# Editing a minibinder against a Tetragenococcus glycosylhydrolase

The target is a family 4 glycosylhydrolase from Tetragenococcus.

Target sequence: MKKEHLQVVIAGGGSTYTPGIVQAMISSREQFPFSSLILYDIDESRNDDMFEIINYMLKKEKLADKVKLSQTSDPKKRIYWRRFYLLTITSWRYEDA

Starting binder: NSEILERVIFFLYLIKALLGKPVAKEVKAFIKEMKKQDLSPKEAADKFEKFANKLLKDYPVSPMKRQQVKDIIKSLKINARLLEQ

Predicted starting complex, target first:
Amino acid sequence: MKKEHLQVVIAGGGSTYTPGIVQAMISSREQFPFSSLILYDIDESRNDDMFEIINYMLKKEKLADKVKLSQTSDPKKRIYWRRFYLLTITSWRYEDA
Amino acid sequence: NSEILERVIFFLYLIKALLGKPVAKEVKAFIKEMKKQDLSPKEAADKFEKFANKLLKDYPVSPMKRQQVKDIIKSLKINARLLEQ
């Protein structure tokens, strides 16, 4: 099993918590070199906005040509995620409910 | 079970990056202890959850970082279930 080119999906990727998680991944990249990052969110508009933010972060870190960034709002793609490291992020703006 | 161990180590490095230098020694010690054990995905996830919750109790962080660590715990538990299938 190859460990040098990890594929990661962030479910709930349109969340405002995503940039901090991605920064943690970038900081750990020497130990865990990921090559693919998928942002999944059912809310396509939030996902589009976050895609641009994460793309900018990757460019600033000079990783844009080493990490394939993609996005999807199609829930049927989840059947392929068994092969991926899965990060799930929930929106907690209403966690006090 | 080497697959769950690799994912545990990945998620522990993310926690270390979020919580910073104060947790580094404890995280590395926990990794060494986990490597000595032959754990099922469920056993590994249970130990991971207890350890990460202890770190959150012992090391105060911003509400955003606290939630990010909680999301990492939830994520590993889901990964463990996927690996038991």
């Amino acid at each position: 099993m190859k460990k040098e080119h990890l594929q990661v999906v962030i479910a709930g990727g349109g969340s405002t918590y995503t940039p901090g998680i991605v920064q943690a991944m970038i900081s750990s990249r020497e130990q865990f070199p990921f090559s693919s990052l998928i942002l999944y969110d059912i809310d396509e508009s939030r996902n589009d906005d976050m895609f641009e933010i994460i793309n900018y972060m990757l460019k600033k870190e000079k990783l844009a040509d080493k990490v394939k960034l993609s996005q999807t709002s199609d829930p049927k793609k989840r059947i392929y995620w068994r092969r991926f490291y899965l990060l799930t992020i929930t929106s907690w703006r209403y966690e006090d409910a | 079970n080497s697959e769950i161990l690799e994912r545990v180590i990945f998620f522990l490095y993310l926690i270390k990056a979020l919580l910073g230098k104060p947790v580094a020694k404890e995280v590395k010690a926990f990794i060494k202890e986990m490597k000595k054990q032959d754990l099922s995905p469920k056993e590994a996830a249970d130990k991971f959850e207890k350890f990460a919750n202890k770190l959150l109790k012992d090391y105060p962080v911003s509400p955003m970082k606290r939630q990010q660590v909680k999301d990492i715990i939830k994520s590993l538990k889901i990964n463990a279930r996927l690996l038991e299938q």

Every structure and binding effect described here is computed, not measured.

## Step 1

The starting binder, our first template, receives Phe11→Val, Gln67→Tyr and Gln68→Met. Phe11, in helix 1, rests on target Leu87. Both glutamines, in helix 4, touch target Tyr17; Gln68 also hydrogen-bonds to its backbone and contacts target Ile21.

Predicted binding is essentially unchanged, and the template stays. Tyr67 meets target Trp92 and Met68 meets target Gly20 and Ile21, while Val11 has no stable partner and binder Lys74 and Ile78 leave target Thr88. Gains and losses may cancel.

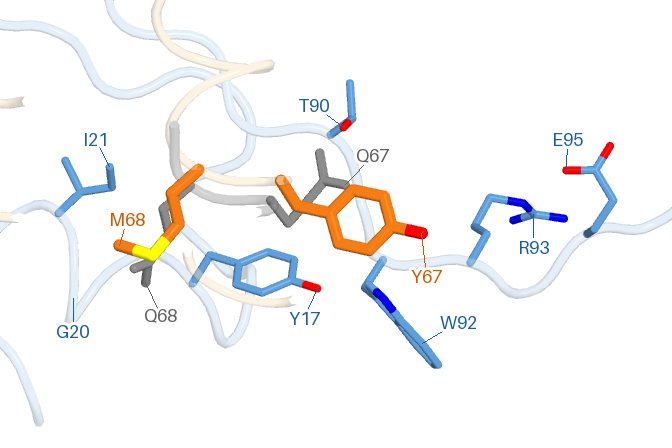
Gln68→Met and Gln67→Tyr near target Tyr17, Ile21 and Trp92, with old side chains gray, new ones orange and target residues blue. Only one of the repeated predictions is pictured each time, with dashes for its possible hydrogen bonds; the text follows the consensus of the predictions, so the two can differ.

## Step 2

The edits are Ile9→Leu and Gln67→Val. Ile9 lies against target Phe32, and Gln67 against target Tyr17.

The variant scores level with the template and is set aside. Both new side chains keep those partners, and binder Gln85 gains a hydrogen bond to target Arg82. The two aromatic rings seem to accept more than one shape of neighbor.

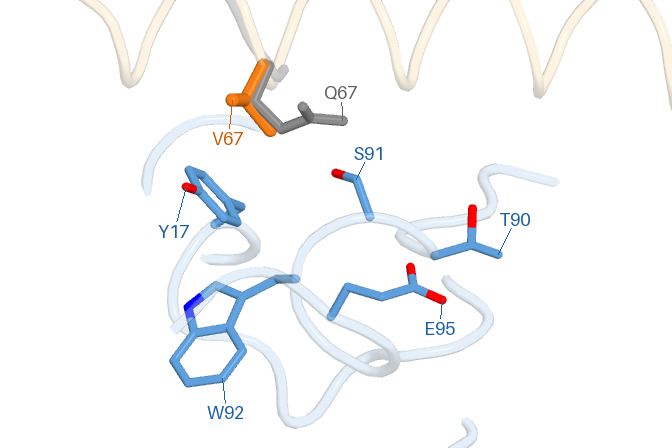
Gln67→Val with target Tyr17, Thr90 and Trp92.

## Step 3

Leu18→Lys and Asn79→Glu come together. Leu18 covers target Ala24, and Asn79 hydrogen-bonds to the backbone of target Leu86.

The result is a large predicted loss, and the variant cannot be placed reliably on the target. Lysine would bring charge to a nonpolar contact, and glutamate lacks asparagine's hydrogen-bond donor. Either could be responsible.

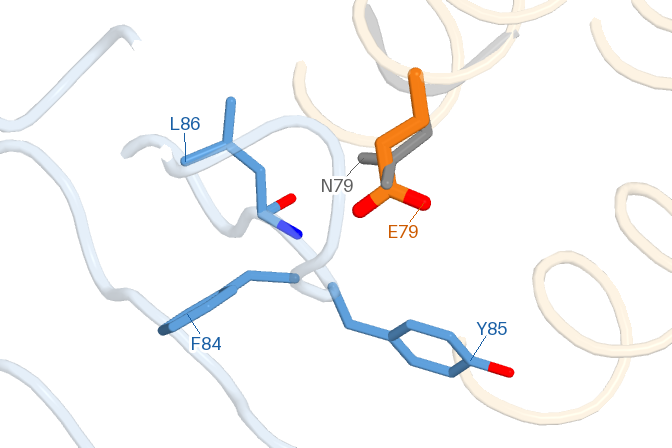
Asn79→Glu, overlaid on the template's pose, near target Phe84, Tyr85 and Leu86.

## Step 4

Helix 1 receives Glu6→Tyr and Arg7→Tyr. Glu6 only grazes target Lys3, Phe32 and Tyr85, while Arg7 lies against that same tyrosine.

Predicted binding holds steady, so the template remains. Tyr6 contacts target Met1, Lys3 and Phe32, Tyr7 keeps target Tyr85, and binder Lys74 loses target Thr88. Aromatic rings apparently fit here without a net benefit.

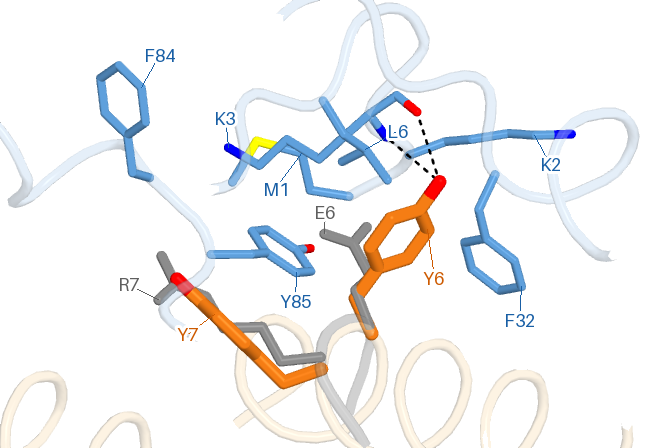
Glu6→Tyr and Arg7→Tyr among target Met1, Lys3, Phe32 and Tyr85.

## Step 5

This step combines Glu6→Val, Arg7→Asp and Asp71→Gln. Glu6 has only glancing contacts, Arg7 meets target Tyr85, and Asp71 touches target Ile89 and hydrogen-bonds to target Thr90.

The variant scores below the template. Its placement is too uncertain to assign contacts. Aspartate may be too short to cover the tyrosine, or glutamine too long to preserve the hydrogen bond, but the three edits cannot be separated.

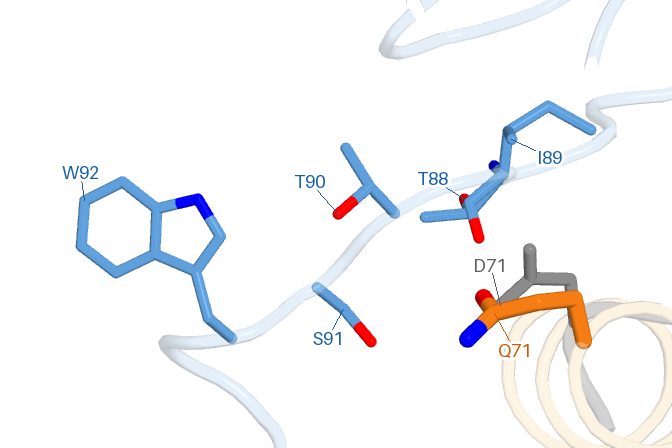
Asp71→Gln beside target Thr88, Ile89 and Thr90.

## Step 6

Helix 4 receives Ile72→Tyr and Ser75→Asn. Ile72 contacts target Ile21; Ser75 sits against target Leu87 and hydrogen-bonds to the backbone of target Thr88.

Predicted binding is sharply reduced, and no dependable arrangement of the complex emerges. Both replacements are larger, so they may crowd the place where the helix approaches the target strand.

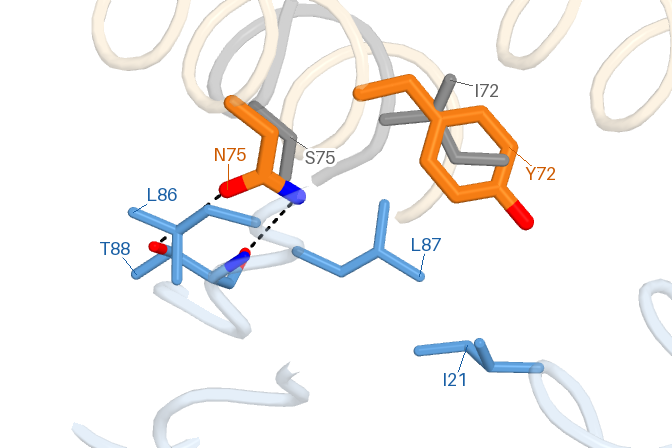
Ser75→Asn and Ile72→Tyr with target Ile21, Leu87 and Thr88.

## Step 7

The edits are Glu3→Arg and Ile78→Val. Glu3 forms a salt bridge with target Lys3, and Ile78 leans on target Thr88.

There is no appreciable predicted change, and neither edit is kept. Arg3 finds no lasting partner, Val78 only brushes target Leu86, and binder Lys74 loses target Thr88. The salt bridge therefore looks dispensable.

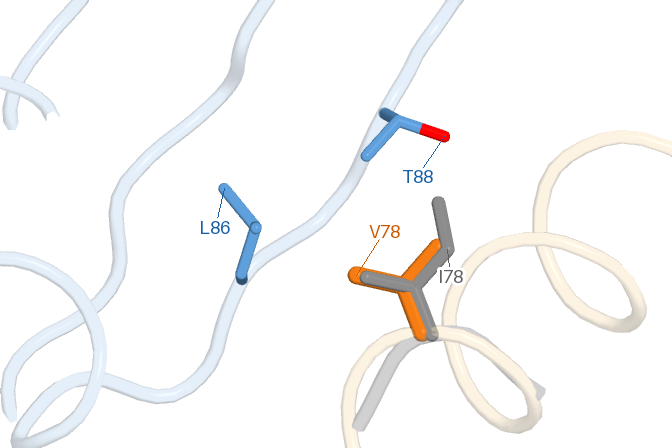
Ile78→Val near target Leu86 and Thr88.

## Step 8

Asp71→Asn and Lys74→Gln replace two charges with neutral amides. Asp71 touches target Ile89 and hydrogen-bonds to target Thr90, while Lys74 rests on target Thr88.

The variant is predicted to bind better and becomes the template. Asn71 keeps target Ile89 and bonds to the backbone of target Thr90. Gln74 only skims target Thr88, but binder Ser75 gains a hydrogen bond to that threonine. Amides both donate and accept hydrogen bonds, which may suit this stretch, though neither edit is tested alone.

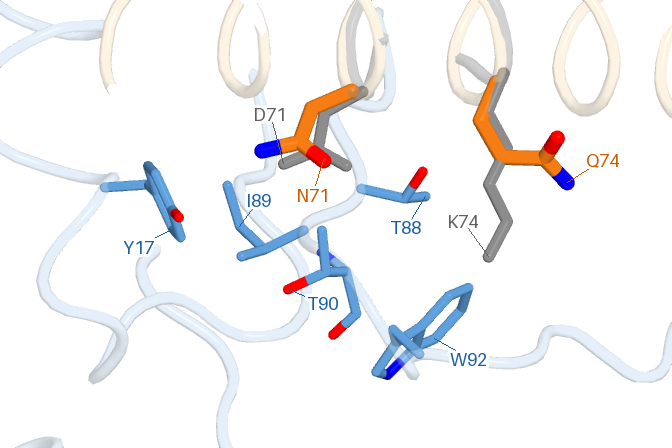
Asp71→Asn and Lys74→Gln along target Thr88, Ile89 and Thr90.

## Step 9

Ile9→Leu and Ile72→Leu each shift a side-chain branch. Ile9 contacts target Phe32, and Ile72 contacts target Ile21.

This gives a predicted gain, and both edits enter the template. Leu9 keeps its partner, while Leu72 only lightly meets target Ile21 and Leu87. The contacts do not explain the gain; leucine's greater preference for helices might contribute.

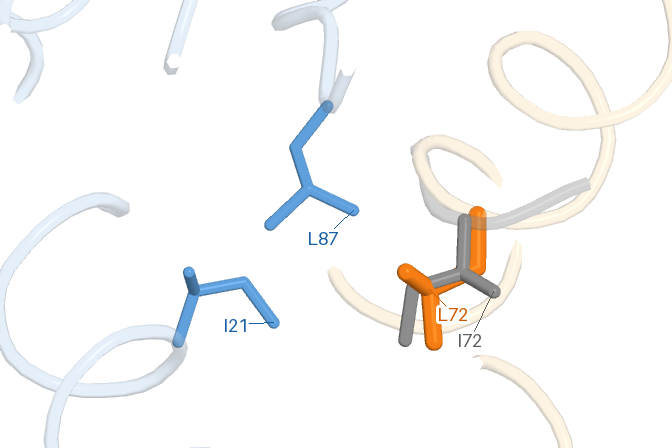
Ile72→Leu with target Ile21 and Leu87.

## Step 10

Next are Leu72→Asn and Asn79→Gln. Leu72 grazes target Ile21 and Leu87, and Asn79 lies against target Leu86, bonding to its backbone.

The variant scores far below the template. Asn72 just reaches target Leu87, and Gln79 touches target Leu86 without the hydrogen bond. Binder Arg7 loses its bonds to the backbone of target Arg82 and Phe84, and binder Phe10 leaves target Leu6. A polar group in nonpolar surroundings, or an overlong amide, may shift both helices.

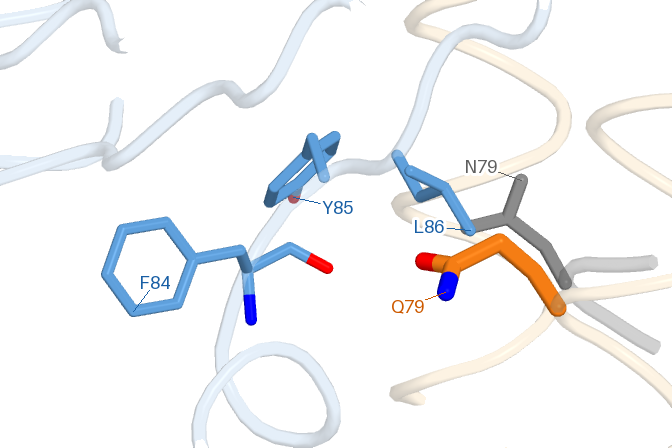
Asn79→Gln beside target Phe84, Tyr85 and Leu86.

## Step 11

Helix 1 receives Phe10→Leu and Ala17→Leu. Phe10 nestles among target Leu6, Met25, Phe32, Tyr85 and Leu87, and Ala17 faces target Ala24.

A large predicted loss follows, with no trustworthy pose. Leucine may underfill the hydrophobic site at position 10, be too bulky at position 17, or both.

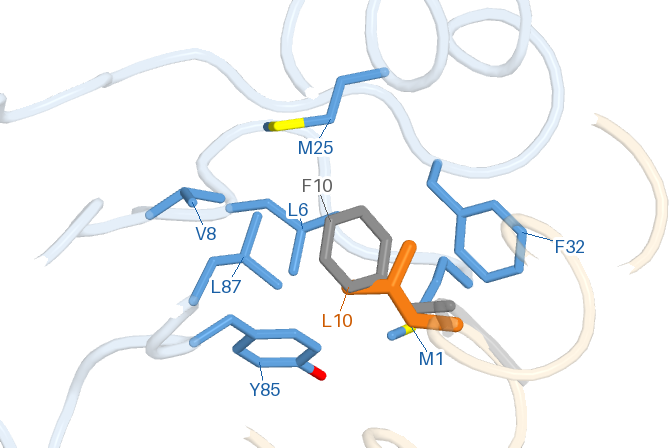
Phe10→Leu among target Leu6, Met25, Phe32, Tyr85 and Leu87.

## Step 12

This step makes Lys32→Glu, Leu72→Ile and Gln74→Glu. Lys32, in helix 2, has no persistent target contact. Leu72 brushes target Ile21 and Leu87, and Gln74 brushes target Thr88, Thr90 and Trp92.

Predicted binding is reduced. Ile72 regains firm contact with target Ile21, neither glutamate engages the target, and binder Arg7 loses its bond to target Arg82. Undoing part of step 9 or charging position 74 could matter, as could the charge reversal at position 32.

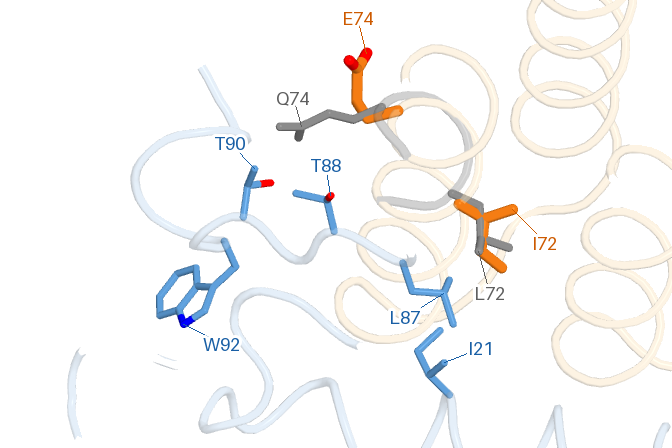
Leu72→Ile and Gln74→Glu near target Ile21, Leu87 and Thr88.

## Step 13

The edits are Asn79→His and Arg81→Gln. Asn79 touches target Leu86 and bonds to its backbone; Arg81 has no regular partner on the target.

The variant is predicted to bind much worse. His79 preserves the bond and adds contact with target Tyr85, yet binder Arg7 and Phe10 lose the same contacts as in step 10. Both steps enlarge residue 79, suggesting that its size matters even when the hydrogen bond survives.

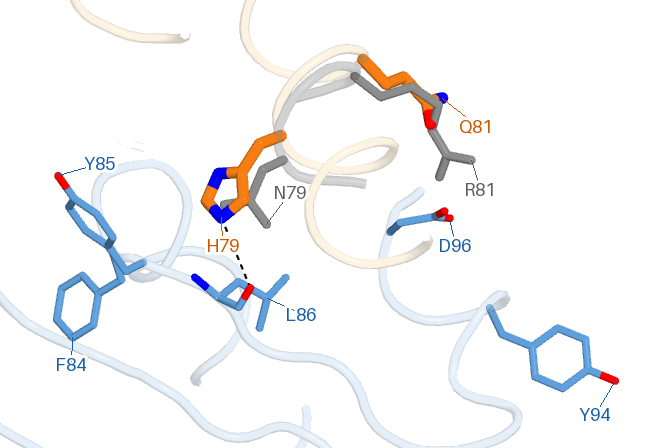
Asn79→His and Arg81→Gln with target Tyr85, Leu86 and Tyr94.

## Step 14

Glu6→Asp accompanies Ala17→Leu. In this template Glu6 touches target Met1 and forms a salt bridge with target Lys3, while Ala17 meets target Ala24.

Predicted binding falls steeply. Asp6 makes only faint contacts, and Leu17 spreads over target Ala24, Ser27 and Ser28. Binder Ile78 gains target Leu86, but binder Phe10 and Leu14 lose target Leu6 and Leu87 respectively, and binder Tyr13 loses its backbone bond to target Ser28. Leu17 may wedge helix 1 away, consistent with step 11, although the shorter acid could also contribute.

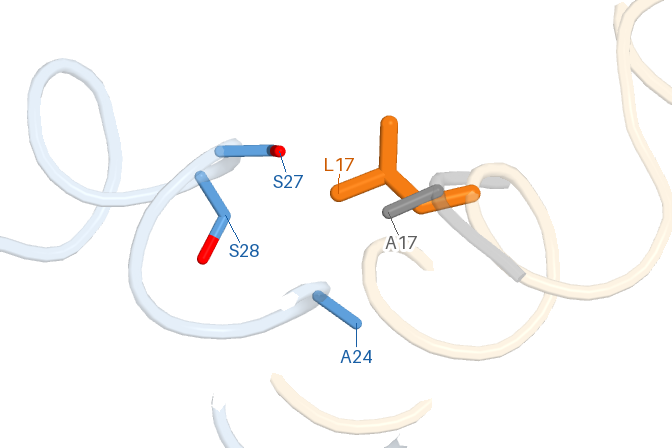
Ala17→Leu facing target Ala24, Ser27 and Ser28.

## Step 15

Glu6→Val and Gln67→Tyr are paired. Glu6 engages target Met1 and Lys3, and Gln67 rests on target Tyr17.

The pair scores far below the template. Val6 touches target Met1 and Tyr85 without a salt bridge. Tyr67 keeps target Tyr17 and bonds to the backbone of target Ile89, and binder Ile78 gains target Leu86. However, binder Gln68 loses its hold on target Tyr17, and binder Phe10 leaves target Leu6. Since Tyr67 is tolerated in step 1, any cost it carries probably depends on its surroundings.

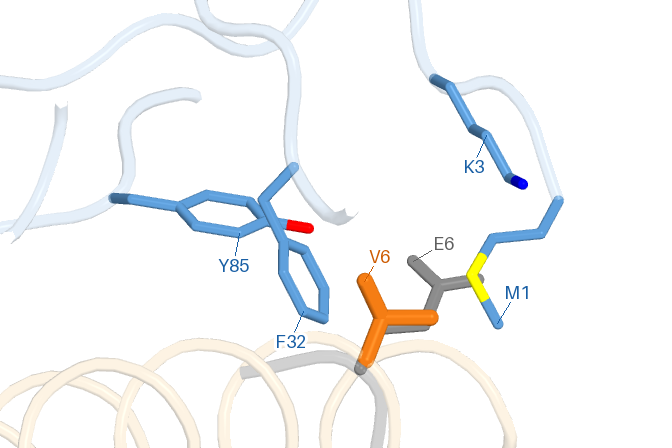
Glu6→Val near target Met1, Lys3, Phe32 and Tyr85.

## Step 16

Gln67→Tyr now comes with Gln74→Leu. Gln67 contacts target Tyr17, and Gln74 skims target Thr88, Thr90 and Trp92.

The outcome is a predicted loss. Tyr67 stays on target Tyr17 and Leu74 reaches target Leu87 and Tyr94. Target Thr88 loses a hydrogen bond with binder Ser75 and contact with binder Ile78, while binder Arg7 loses its bond to target Arg82. The added nonpolar contact may not repay the polar bonds given up.

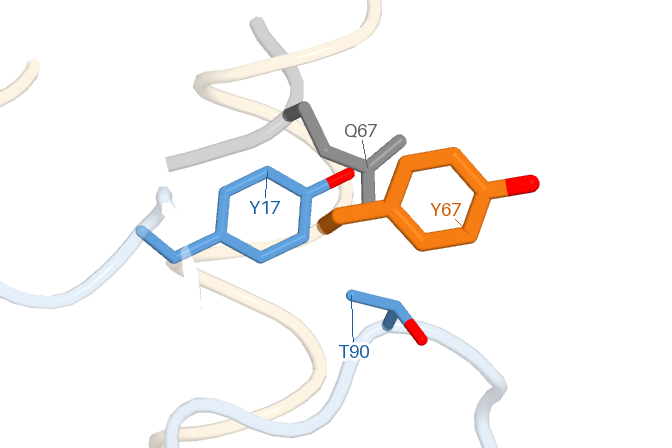
Gln67→Tyr with target Tyr17 and Thr90.

## Step 17

The edits are Glu3→Tyr and Gln74→Ser. Glu3 pairs with target Lys3, and Gln74 lies loosely against target Thr88, Thr90 and Trp92.

The variant is predicted to bind worse. Tyr3 has no stable partner, Ser74 grazes target Thr88, and binder Ile78 and Leu82 leave target Tyr94. Step 7 loses the same salt bridge without penalty, so shortening residue 74 is the likelier, though unproven, cause.

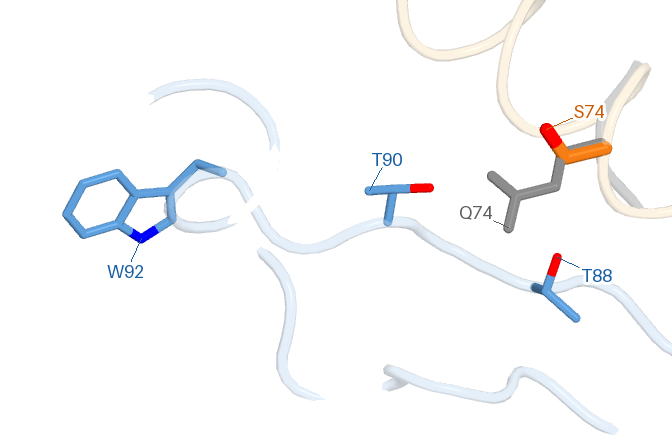
Gln74→Ser near target Thr88, Thr90 and Trp92.

## Step 18

Val8→Ala, Lys28→Asp and Leu76→Ile fall in helices 1, 2 and 4. None of the old residues consistently touches the target.

Predicted binding is greatly improved, and all three edits are kept. The new residues also stay off the target. Binder Phe10 gains target Val8, while binder Ser75 and Leu82 lose target Leu87 and Tyr94 respectively. These contacts do not account for so large a gain; altered packing within the binder may position its helices better.

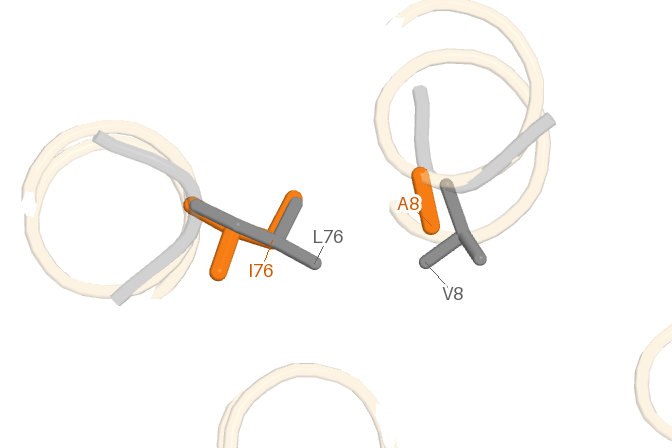
Val8→Ala and Leu76→Ile in the binder, with no target residue near enough to draw.

## The resulting design and what the target favors

The best design carries the edits of steps 8, 9 and 18. It is predicted to bind far better than the start, with a confidently modelled interface.

Final binder: NSEILERALFFLYLIKALLGKPVAKEVDAFIKEMKKQDLSPKEAADKFEKFANKLLKDYPVSPMKRQQVKNLIQSIKINARLLEQ

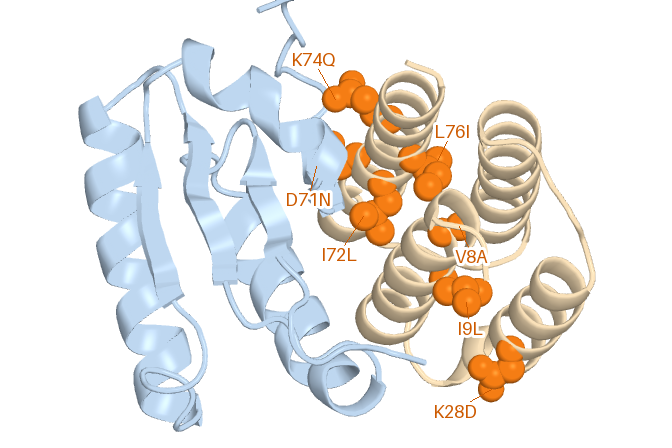
The final complex, with the target pale blue, the binder pale orange and side chains that differ from the start as orange spheres.

The predictions favor a hydrophobic face on binder helix 1. Phe10 sits among target Val8, Met25, Phe32 and Tyr85, supported by binder Phe11, Tyr13, Leu14 and Leu18. Small Ala17 faces target Ala24, and binder Arg7 bonds to the backbone of target Arg82 and Phe84.

On helix 4 they favor neutral hydrogen-bonding side chains of the appropriate length: Asn71, Gln74, Ser75 and Asn79 follow the target from Leu86 to Thr90. Binder Leu72 supplies nonpolar contact with target Ile21, while binder Met64, Gln67 and Gln68 surround target Tyr17.

With the caution that all edits come in groups, the predictions argue against more bulk at binder positions 17, 75 and 79, a smaller residue at 10, charge at 18, and a polar or aromatic residue at 72. They favor preserving the fit of both helices over simply adding contacts, and they can reward edits away from the interface.